# Fitting a minibinder to ribosome hibernation promoting factor

A protein surface that mixes oily side chains with charged ones poses a chemical problem: a binder must cover the hydrocarbon without stranding charges or backbone polar groups away from water. This site on bacterial ribosome hibernation promoting factor is such a surface, with phenylalanines and a leucine set among several lysines.

Target sequence: MNIQITSRKFKAKDSLKDYIYAEVGALDRLNDGINDIEVILSFENLKDSTKIAEIILPIPGKVLTAKENSDDFKKSVSAAVTKIEKQLSKIKTKVVDGKRSDRVERAAVSEEPPVVSPEEEEEEE

Starting minibinder, 66 residues long: PKNDQRIFIRALDYVPGLDADEVLEAYNIFAGNVARRQRRLGRELSDDEKFSVAMRAIRAVKAANQ

Backbone model:
Amino acid sequence: MNIQITSRKFKAKDSLKDYIYAEVGALDRLNDGINDIEVILSFENLKDSTKIAEIILPIPGKVLTAKENSDDFKKSVSAAVTKIEKQLSKIKTKVVDGKRSDRVERAAVSEEPPVVSPEEEEEEE
Amino acid sequence: PKNDQRIFIRALDYVPGLDADEVLEAYNIFAGNVARRQRRLGRELSDDEKFSVAMRAIRAVKAANQ
Repeated sequence: MNIQITSRKFKAKDSLKDYIYAEVGALDRLNDGINDIEVILSFENLKDSTKIAEIILPIPGKVLTAKENSDDFKKSVSAAVTKIEKQLSKIKTKVVDGKRSDRVERAAVSEEPPVVSPEEEEEEE
Repeated sequence: PKNDQRIFIRALDYVPGLDADEVLEAYNIFAGNVARRQRRLGRELSDDEKFSVAMRAIRAVKAANQ
């Protein structure tokens, strides 16, 4: 897994980079399809010290994004990671729920035909 | 305000290597110096004058932290 950090108009300190690597790196445990993650750090408003962290996470079939702002880049990163975790959890939950239904559908090949996807029928070729 | 930020951001392109805290410190110095000079002169500074104030603030912060 590769984490690319882009900081716009400033140099990110090593302590911030290390925080991002740890927080964002933990996402790898939630999905085997994660290869690359992009983290973009920027200022929204210099007067208010508003700091943006955006996470772009491509996975097979879709791209997950989260964008958070706060007065601290570490806070913004953690909030964005939390949003990505929720999105990943919903995808994993759907897959798991579908897998639980598999036991019923597998009993149904006699079994449970009508919504058997075309890919399941490819094997009959 | 948004114009001031744009001018400051352009000045940052000329002085790389500031971290986030240094950028914000320089912005606060720039904004304070613009306001102080405008009050003293009784007029708004031009974009060129603001750019010069921004460059000075950014360079001062970078020099102080090396």

All structures and outcomes here come from comparing computed predictions, and none is measured.

In the starting model, the binder's first helix meets target Lys9 and Leu46, and the following loop runs past target Lys11 and Lys13. Its second helix lies against target Phe10, Phe43, Leu46, Lys47, Ser49 and Phe73. Each variant adds one mutation to the best design so far, called the incumbent, and is judged against it.

## Y27E

After Y27E, the binder is predicted to bind far more loosely, so the starting design remains the incumbent. Binder Tyr27, in the second helix, rests against target Leu46 and Lys47. With glutamate there, the binder cannot be placed with confidence. An acid might seem a natural partner for lysine, but much of a lysine is hydrocarbon, and a broad ring probably suits both neighbours better.

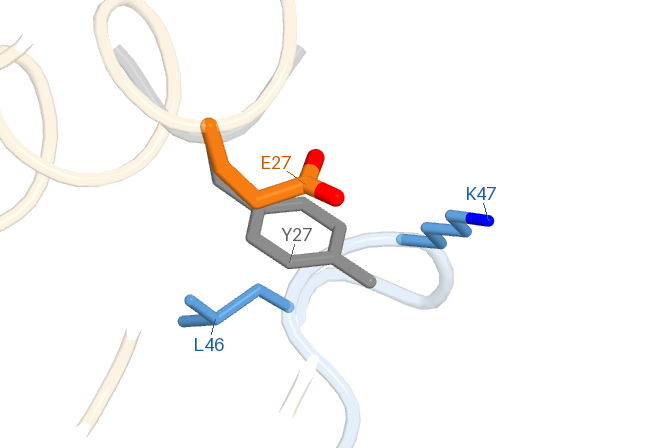
Y27E beside target Leu46 and Lys47, with the old side chain in gray, the new one in orange and target residues in blue. Only one of the repeated predictions is pictured each time, with dashes for its possible hydrogen bonds; the discussion ignores those that don't recur across predictions.

## G17P

G17P amounts to a predicted improvement and is carried forward. Gly17, in the binder loop between the first two helices, only grazes target Lys11, whereas proline settles against it. The ring supplies hydrocarbon that glycine lacks. It also restricts the backbone, which may lower the cost of ordering the loop on binding.

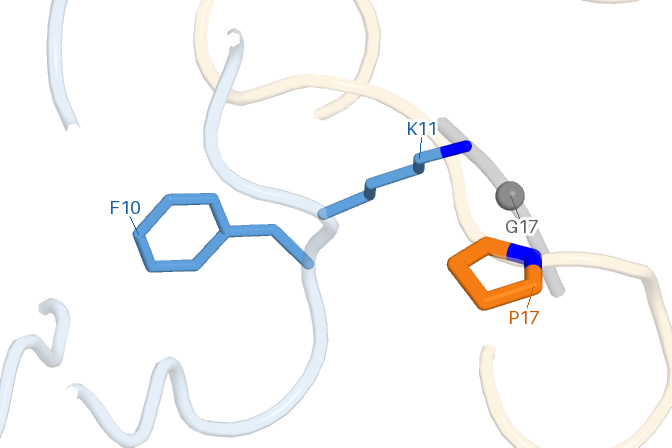
G17P with target Phe10 and Lys11.

## D4Y

As for D4Y, the modelled binder holds the target more tightly, and this variant becomes the incumbent. Position 4 lies in the binder's first helix, where neither aspartate nor tyrosine keeps a consistent contact with the target. The contacts therefore do not explain the gain.

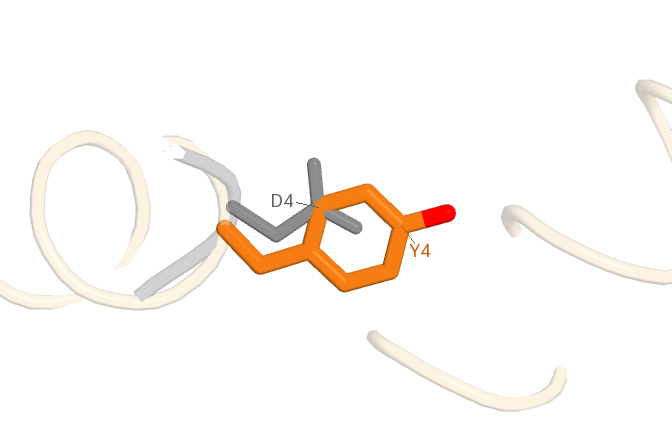
D4Y, with no target residue near enough to be drawn.

## N3Y

The predicted affinity with N3Y trails that of the incumbent, so Asn3 stays. This binder residue sits in the loop just before the first helix, and neither side chain engages the target steadily. Tyrosine thus has opposite effects at adjacent positions, for reasons the interface does not reveal.

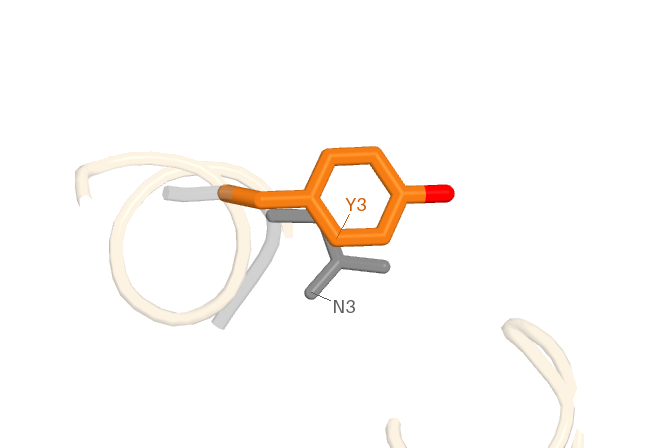
N3Y, with no target residue within drawing range.

## L18M

L18M appears to leave computed binding about the same, and the incumbent keeps leucine. Binder Leu18, in the loop after the first helix, forms a hydrogen bond from its backbone to that of target Lys11. Methionine preserves the bond. Because the contact uses no side-chain atoms, a similarly sized hydrophobic residue can plausibly stand in.

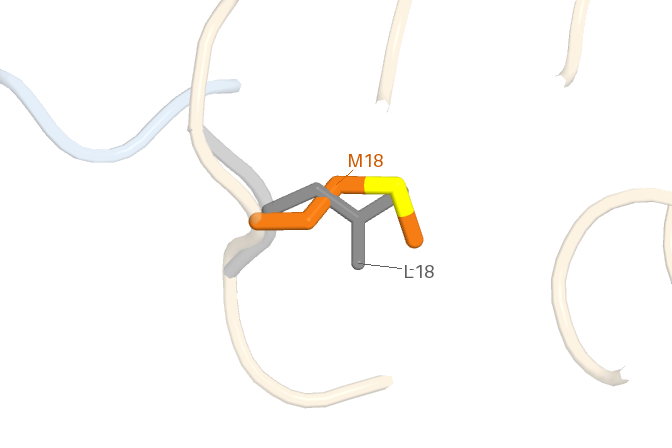
L18M, shown without target residues because none lies close enough.

## L12E

After L12E, binding is expected to be much looser, and the mutation is dropped. Leu12, in the binder's first helix, only brushes target Lys9, yet the glutamate variant has no reliable bound arrangement. So light a contact hardly explains so large a loss. Leucine may instead support the binder's own packing, a job that glutamate would do poorly.

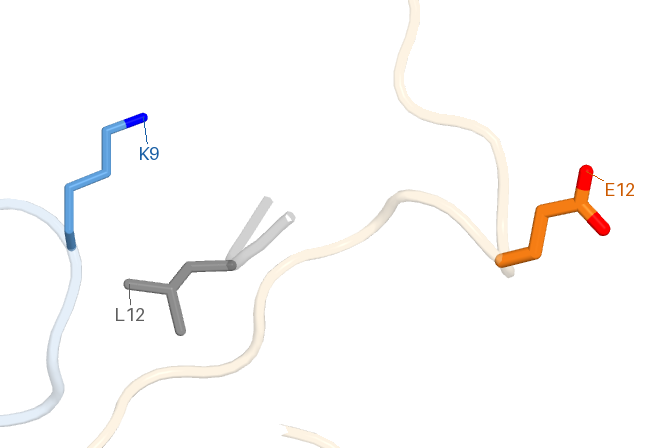
L12E near target Lys9, with the variant laid onto the earlier design's pose.

## Y27D

The prediction for Y27D is a large setback, and binder Tyr27 stays. The ring's packing against target Leu46 and Lys47 gives way to an uncertain placement of the whole binder. Aspartate is charged like glutamate and shorter still, so it probably fails to cover the same nonpolar surface.

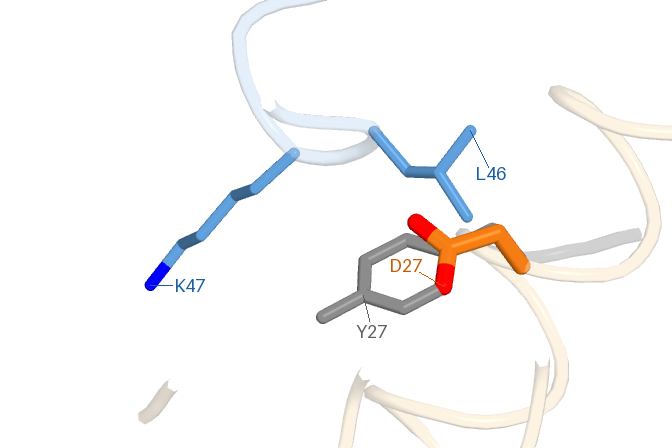
Y27D with target Leu46 and Lys47.

## Y27I

With Y27I, the modelled binder holds the target far more loosely, leaving the incumbent unchanged. No trustworthy complex emerges once isoleucine replaces the ring that lies on target Leu46 and Lys47. Hydrophobicity alone seems insufficient: isoleucine branches close to the backbone and lacks tyrosine's reach and flat face.

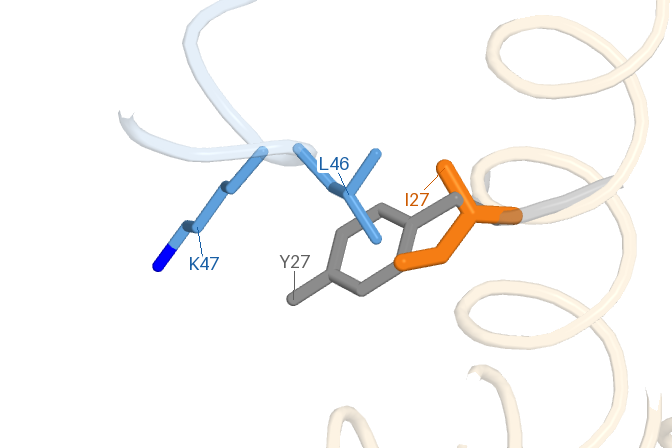
Y27I beside target Leu46 and Lys47.

## Y27M

The computed affinity with Y27M falls far below the incumbent's, and the variant is set aside. Binder Met27 still lies against target Leu46 but loses tyrosine's contact with target Lys47. A slender, flexible chain can apparently reach the patch without covering it as a ring does.

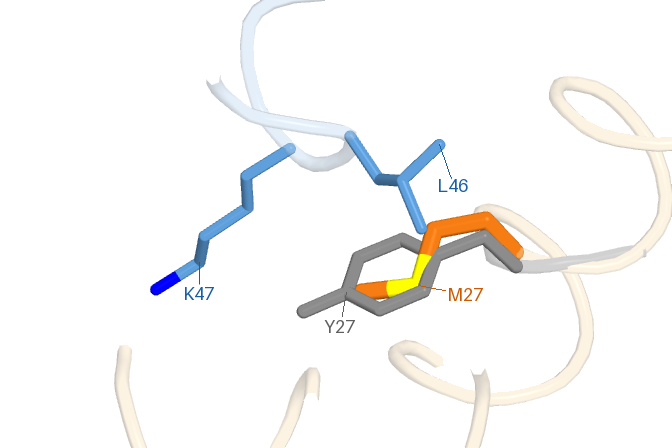
Y27M with target Leu46 and Lys47.

## D13W

D13W appears to impair predicted binding severely and is not kept. Asp13, in the binder's first helix, forms a salt bridge with target Lys9. Tryptophan leans on that lysine instead, and the binder shifts on the target. Packing seems a poor substitute for charge pairing here, although the added bulk may also contribute to the loss.

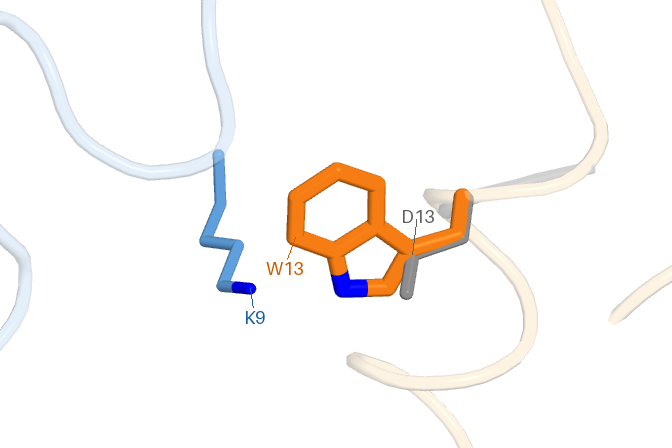
D13W beside target Lys9, with the old binder laid onto the new pose.

## L12F

After L12F, the binder is predicted to bind more loosely, so it retains Leu12. Phenylalanine touches target Lys9 only lightly, just as leucine does. Elsewhere, binder Pro17 gains packing against target Phe10, which shows that an added contact need not mean a better design. Together with L12E, the result suggests that both leucine's shape and its nonpolar character matter.

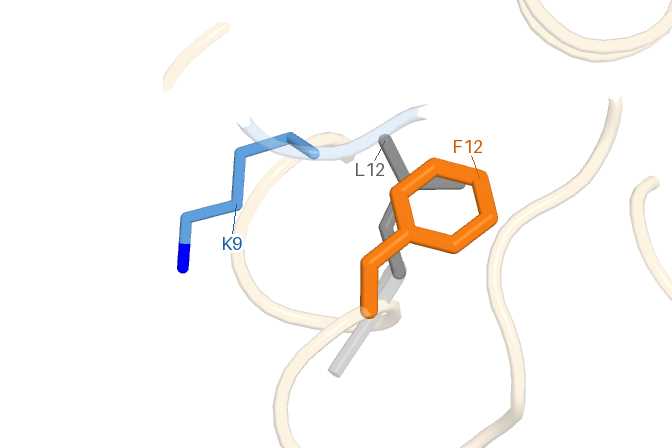
L12F near target Lys9.

## Q5L

Q5L is a major setback in the predictions and is discarded. In the incumbent, Gln5 of the first helix hydrogen-bonds to the backbone of target Glu44 and Leu46 and also rests against Leu46. The leucine variant yields no dependable pose. Leucine offers hydrocarbon but no side-chain hydrogen bonds, so it may cover backbone polar groups without satisfying them.

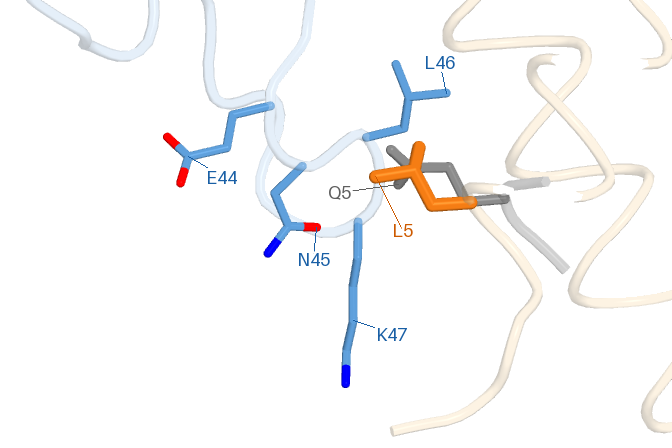
Q5L with target Glu44, Asn45, Leu46 and Lys47.

## Q5G

In the case of Q5G, modelled binding is looser, and binder Gln5 stays. Glycine makes no lasting target contact, giving up both the packing and the hydrogen bonds to target Glu44 and Leu46. The loss is nevertheless milder than with leucine. One reading is that both variants miss the amide, but glycine at least leaves room for water.

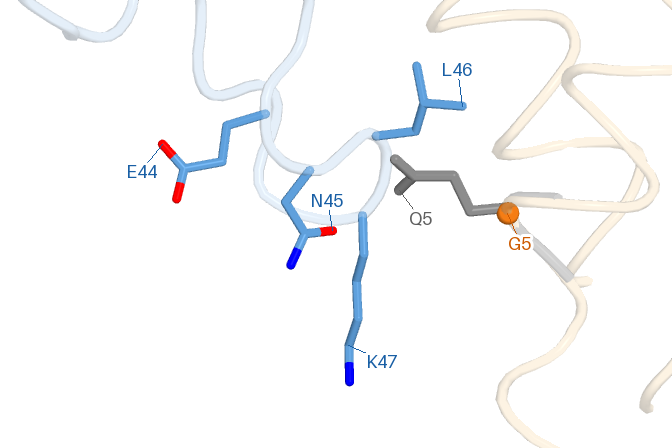
Q5G with target Glu44, Asn45, Leu46 and Lys47.

## Y27T

The affinity expected with Y27T lags far behind the incumbent's, and tyrosine is retained. Without the ring on target Leu46 and Lys47, the binder's position again becomes uncertain. Threonine shares tyrosine's hydroxyl group but carries it on a short, branched side chain that probably cannot span these residues.

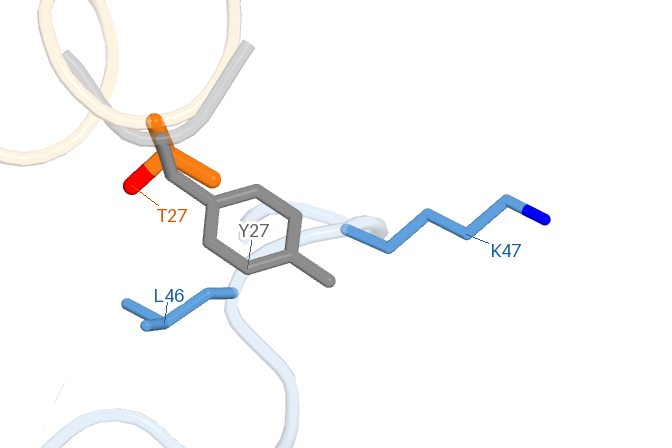
Y27T beside target Leu46 and Lys47.

## I9F

I9F appears to improve computed binding, and it joins G17P and D4Y in the incumbent. Ile9, in the binder's first helix, sits against target Lys9 and Leu46, and phenylalanine keeps both partners. The gain may come from fuller coverage of the same surface, with the larger ring meeting the leucine and the lysine's hydrocarbon stem.

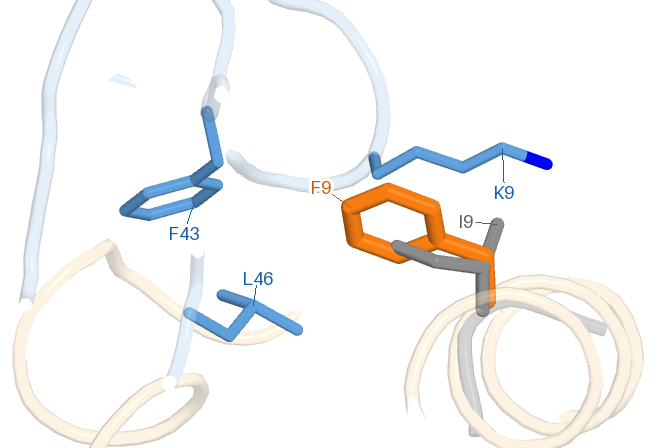
I9F with target Lys9, Phe43 and Leu46.

## Y27R

After Y27R, predicted binding is much weaker, and the incumbent stands. Binder Arg27 merely skims target Asn45 and Lys47, where tyrosine lies against Leu46 and Lys47. The damage also spreads: binder Gln5 loses its hydrogen bonds to target Glu44 and Leu46, and binder Phe8 comes off target Leu46. Tyr27 may therefore help seat the first helix as well as its own.

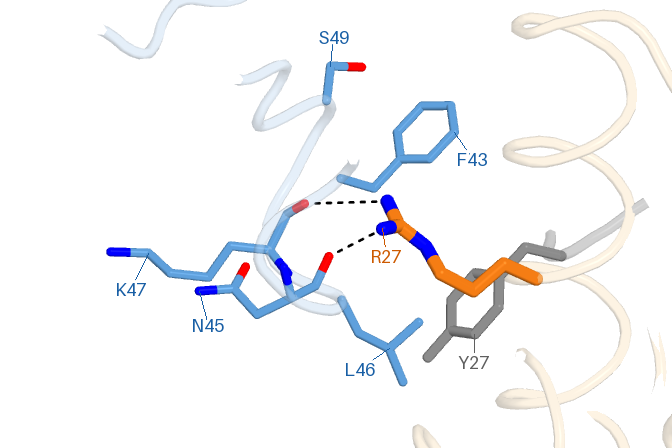
Y27R among target Phe43, Asn45, Leu46, Lys47 and Ser49.

## F9A

F9A comes out as a predicted setback, so the binder keeps Phe9. Alanine retains only a glancing contact with target Lys9 and no longer reaches target Leu46. Both alanine and isoleucine fare worse than phenylalanine, supporting the idea that this position rewards a broad nonpolar surface.

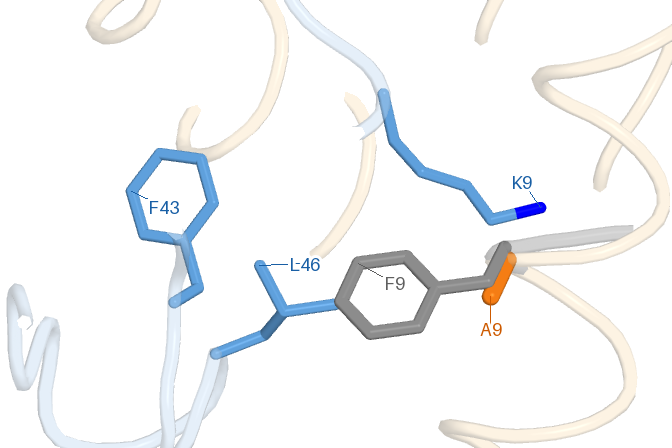
F9A with target Lys9, Phe43 and Leu46.

## Y27K

With Y27K, the binder is expected to hold the target far more loosely, and the mutation is not adopted. Lysine trades tyrosine's packing on target Leu46 and Lys47 for faint contacts with target Lys47 and Asp48. Binder Phe9 gains contact with target Phe43, but binder Gln5 loses its hydrogen bonds to the target backbone and its packing against Leu46. As with arginine, replacing the ring with a flexible cation seems to unsettle the wider interface.

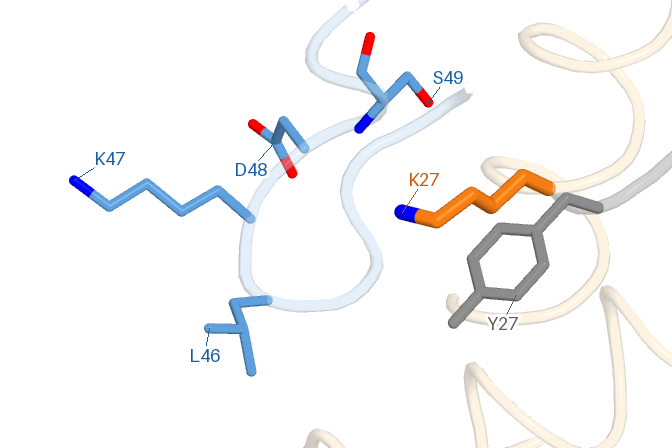
Y27K among target Leu46, Lys47, Asp48 and Ser49.

## The resulting design

The best design carries D4Y, I9F and G17P. It is predicted to bind far better than the starting design, and its interface is modelled with confidence.

Final sequence: PKNYQRIFFRALDYVPPLDADEVLEAYNIFAGNVARRQRRLGRELSDDEKFSVAMRAIRAVKAANQ

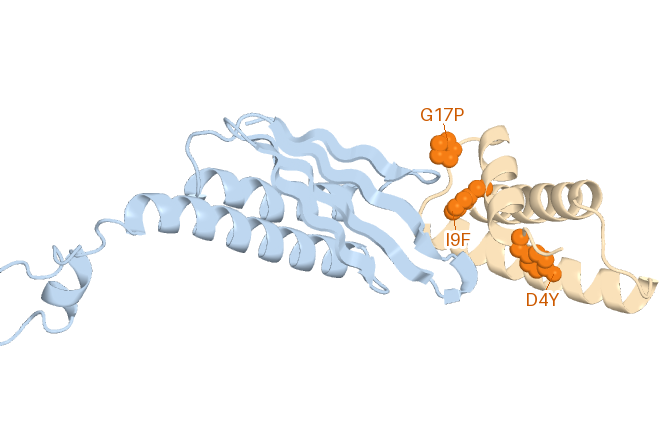
The whole final complex, with the target in pale blue, the binder in pale orange and the side chains that differ from the start as orange spheres.

## What this target wants from a binder

The predictions favor a binder that surrounds target Leu46, here using Gln5, Phe8, Phe9, Leu24 and Tyr27. Binder position 27 strongly prefers tyrosine to every acidic, basic, aliphatic or small polar replacement tried. No other aromatic residue is tested there, so the roles of ring and hydroxyl remain unseparated. Position 9 also does best with a ring.

The favored polar contacts are an amide at binder position 5, facing the backbone of target Glu44 and Leu46, and an acid at position 13, paired with target Lys9. Beside target Lys11, proline is preferred to glycine at binder position 17, while position 18 bonds through its backbone and accepts leucine or methionine.

Binder Asp19 forms a salt bridge with target Lys13, and binder Ala20, Val23 and Leu24 cover the target's phenylalanines, though these positions, like Phe8, are never varied. The predictions also prefer binder Asn3, Tyr4 and Leu12 to the alternatives tried, despite little or no target contact.

The changes they disfavor include replacing Tyr27, shrinking Phe9, and exchanging the polar groups of Gln5 or Asp13 for hydrophobic bulk. A nearby lysine is not reason enough to add an acid: on this target, the modelled binder does best when it meets lysines with charge at some positions and with nonpolar packing at others.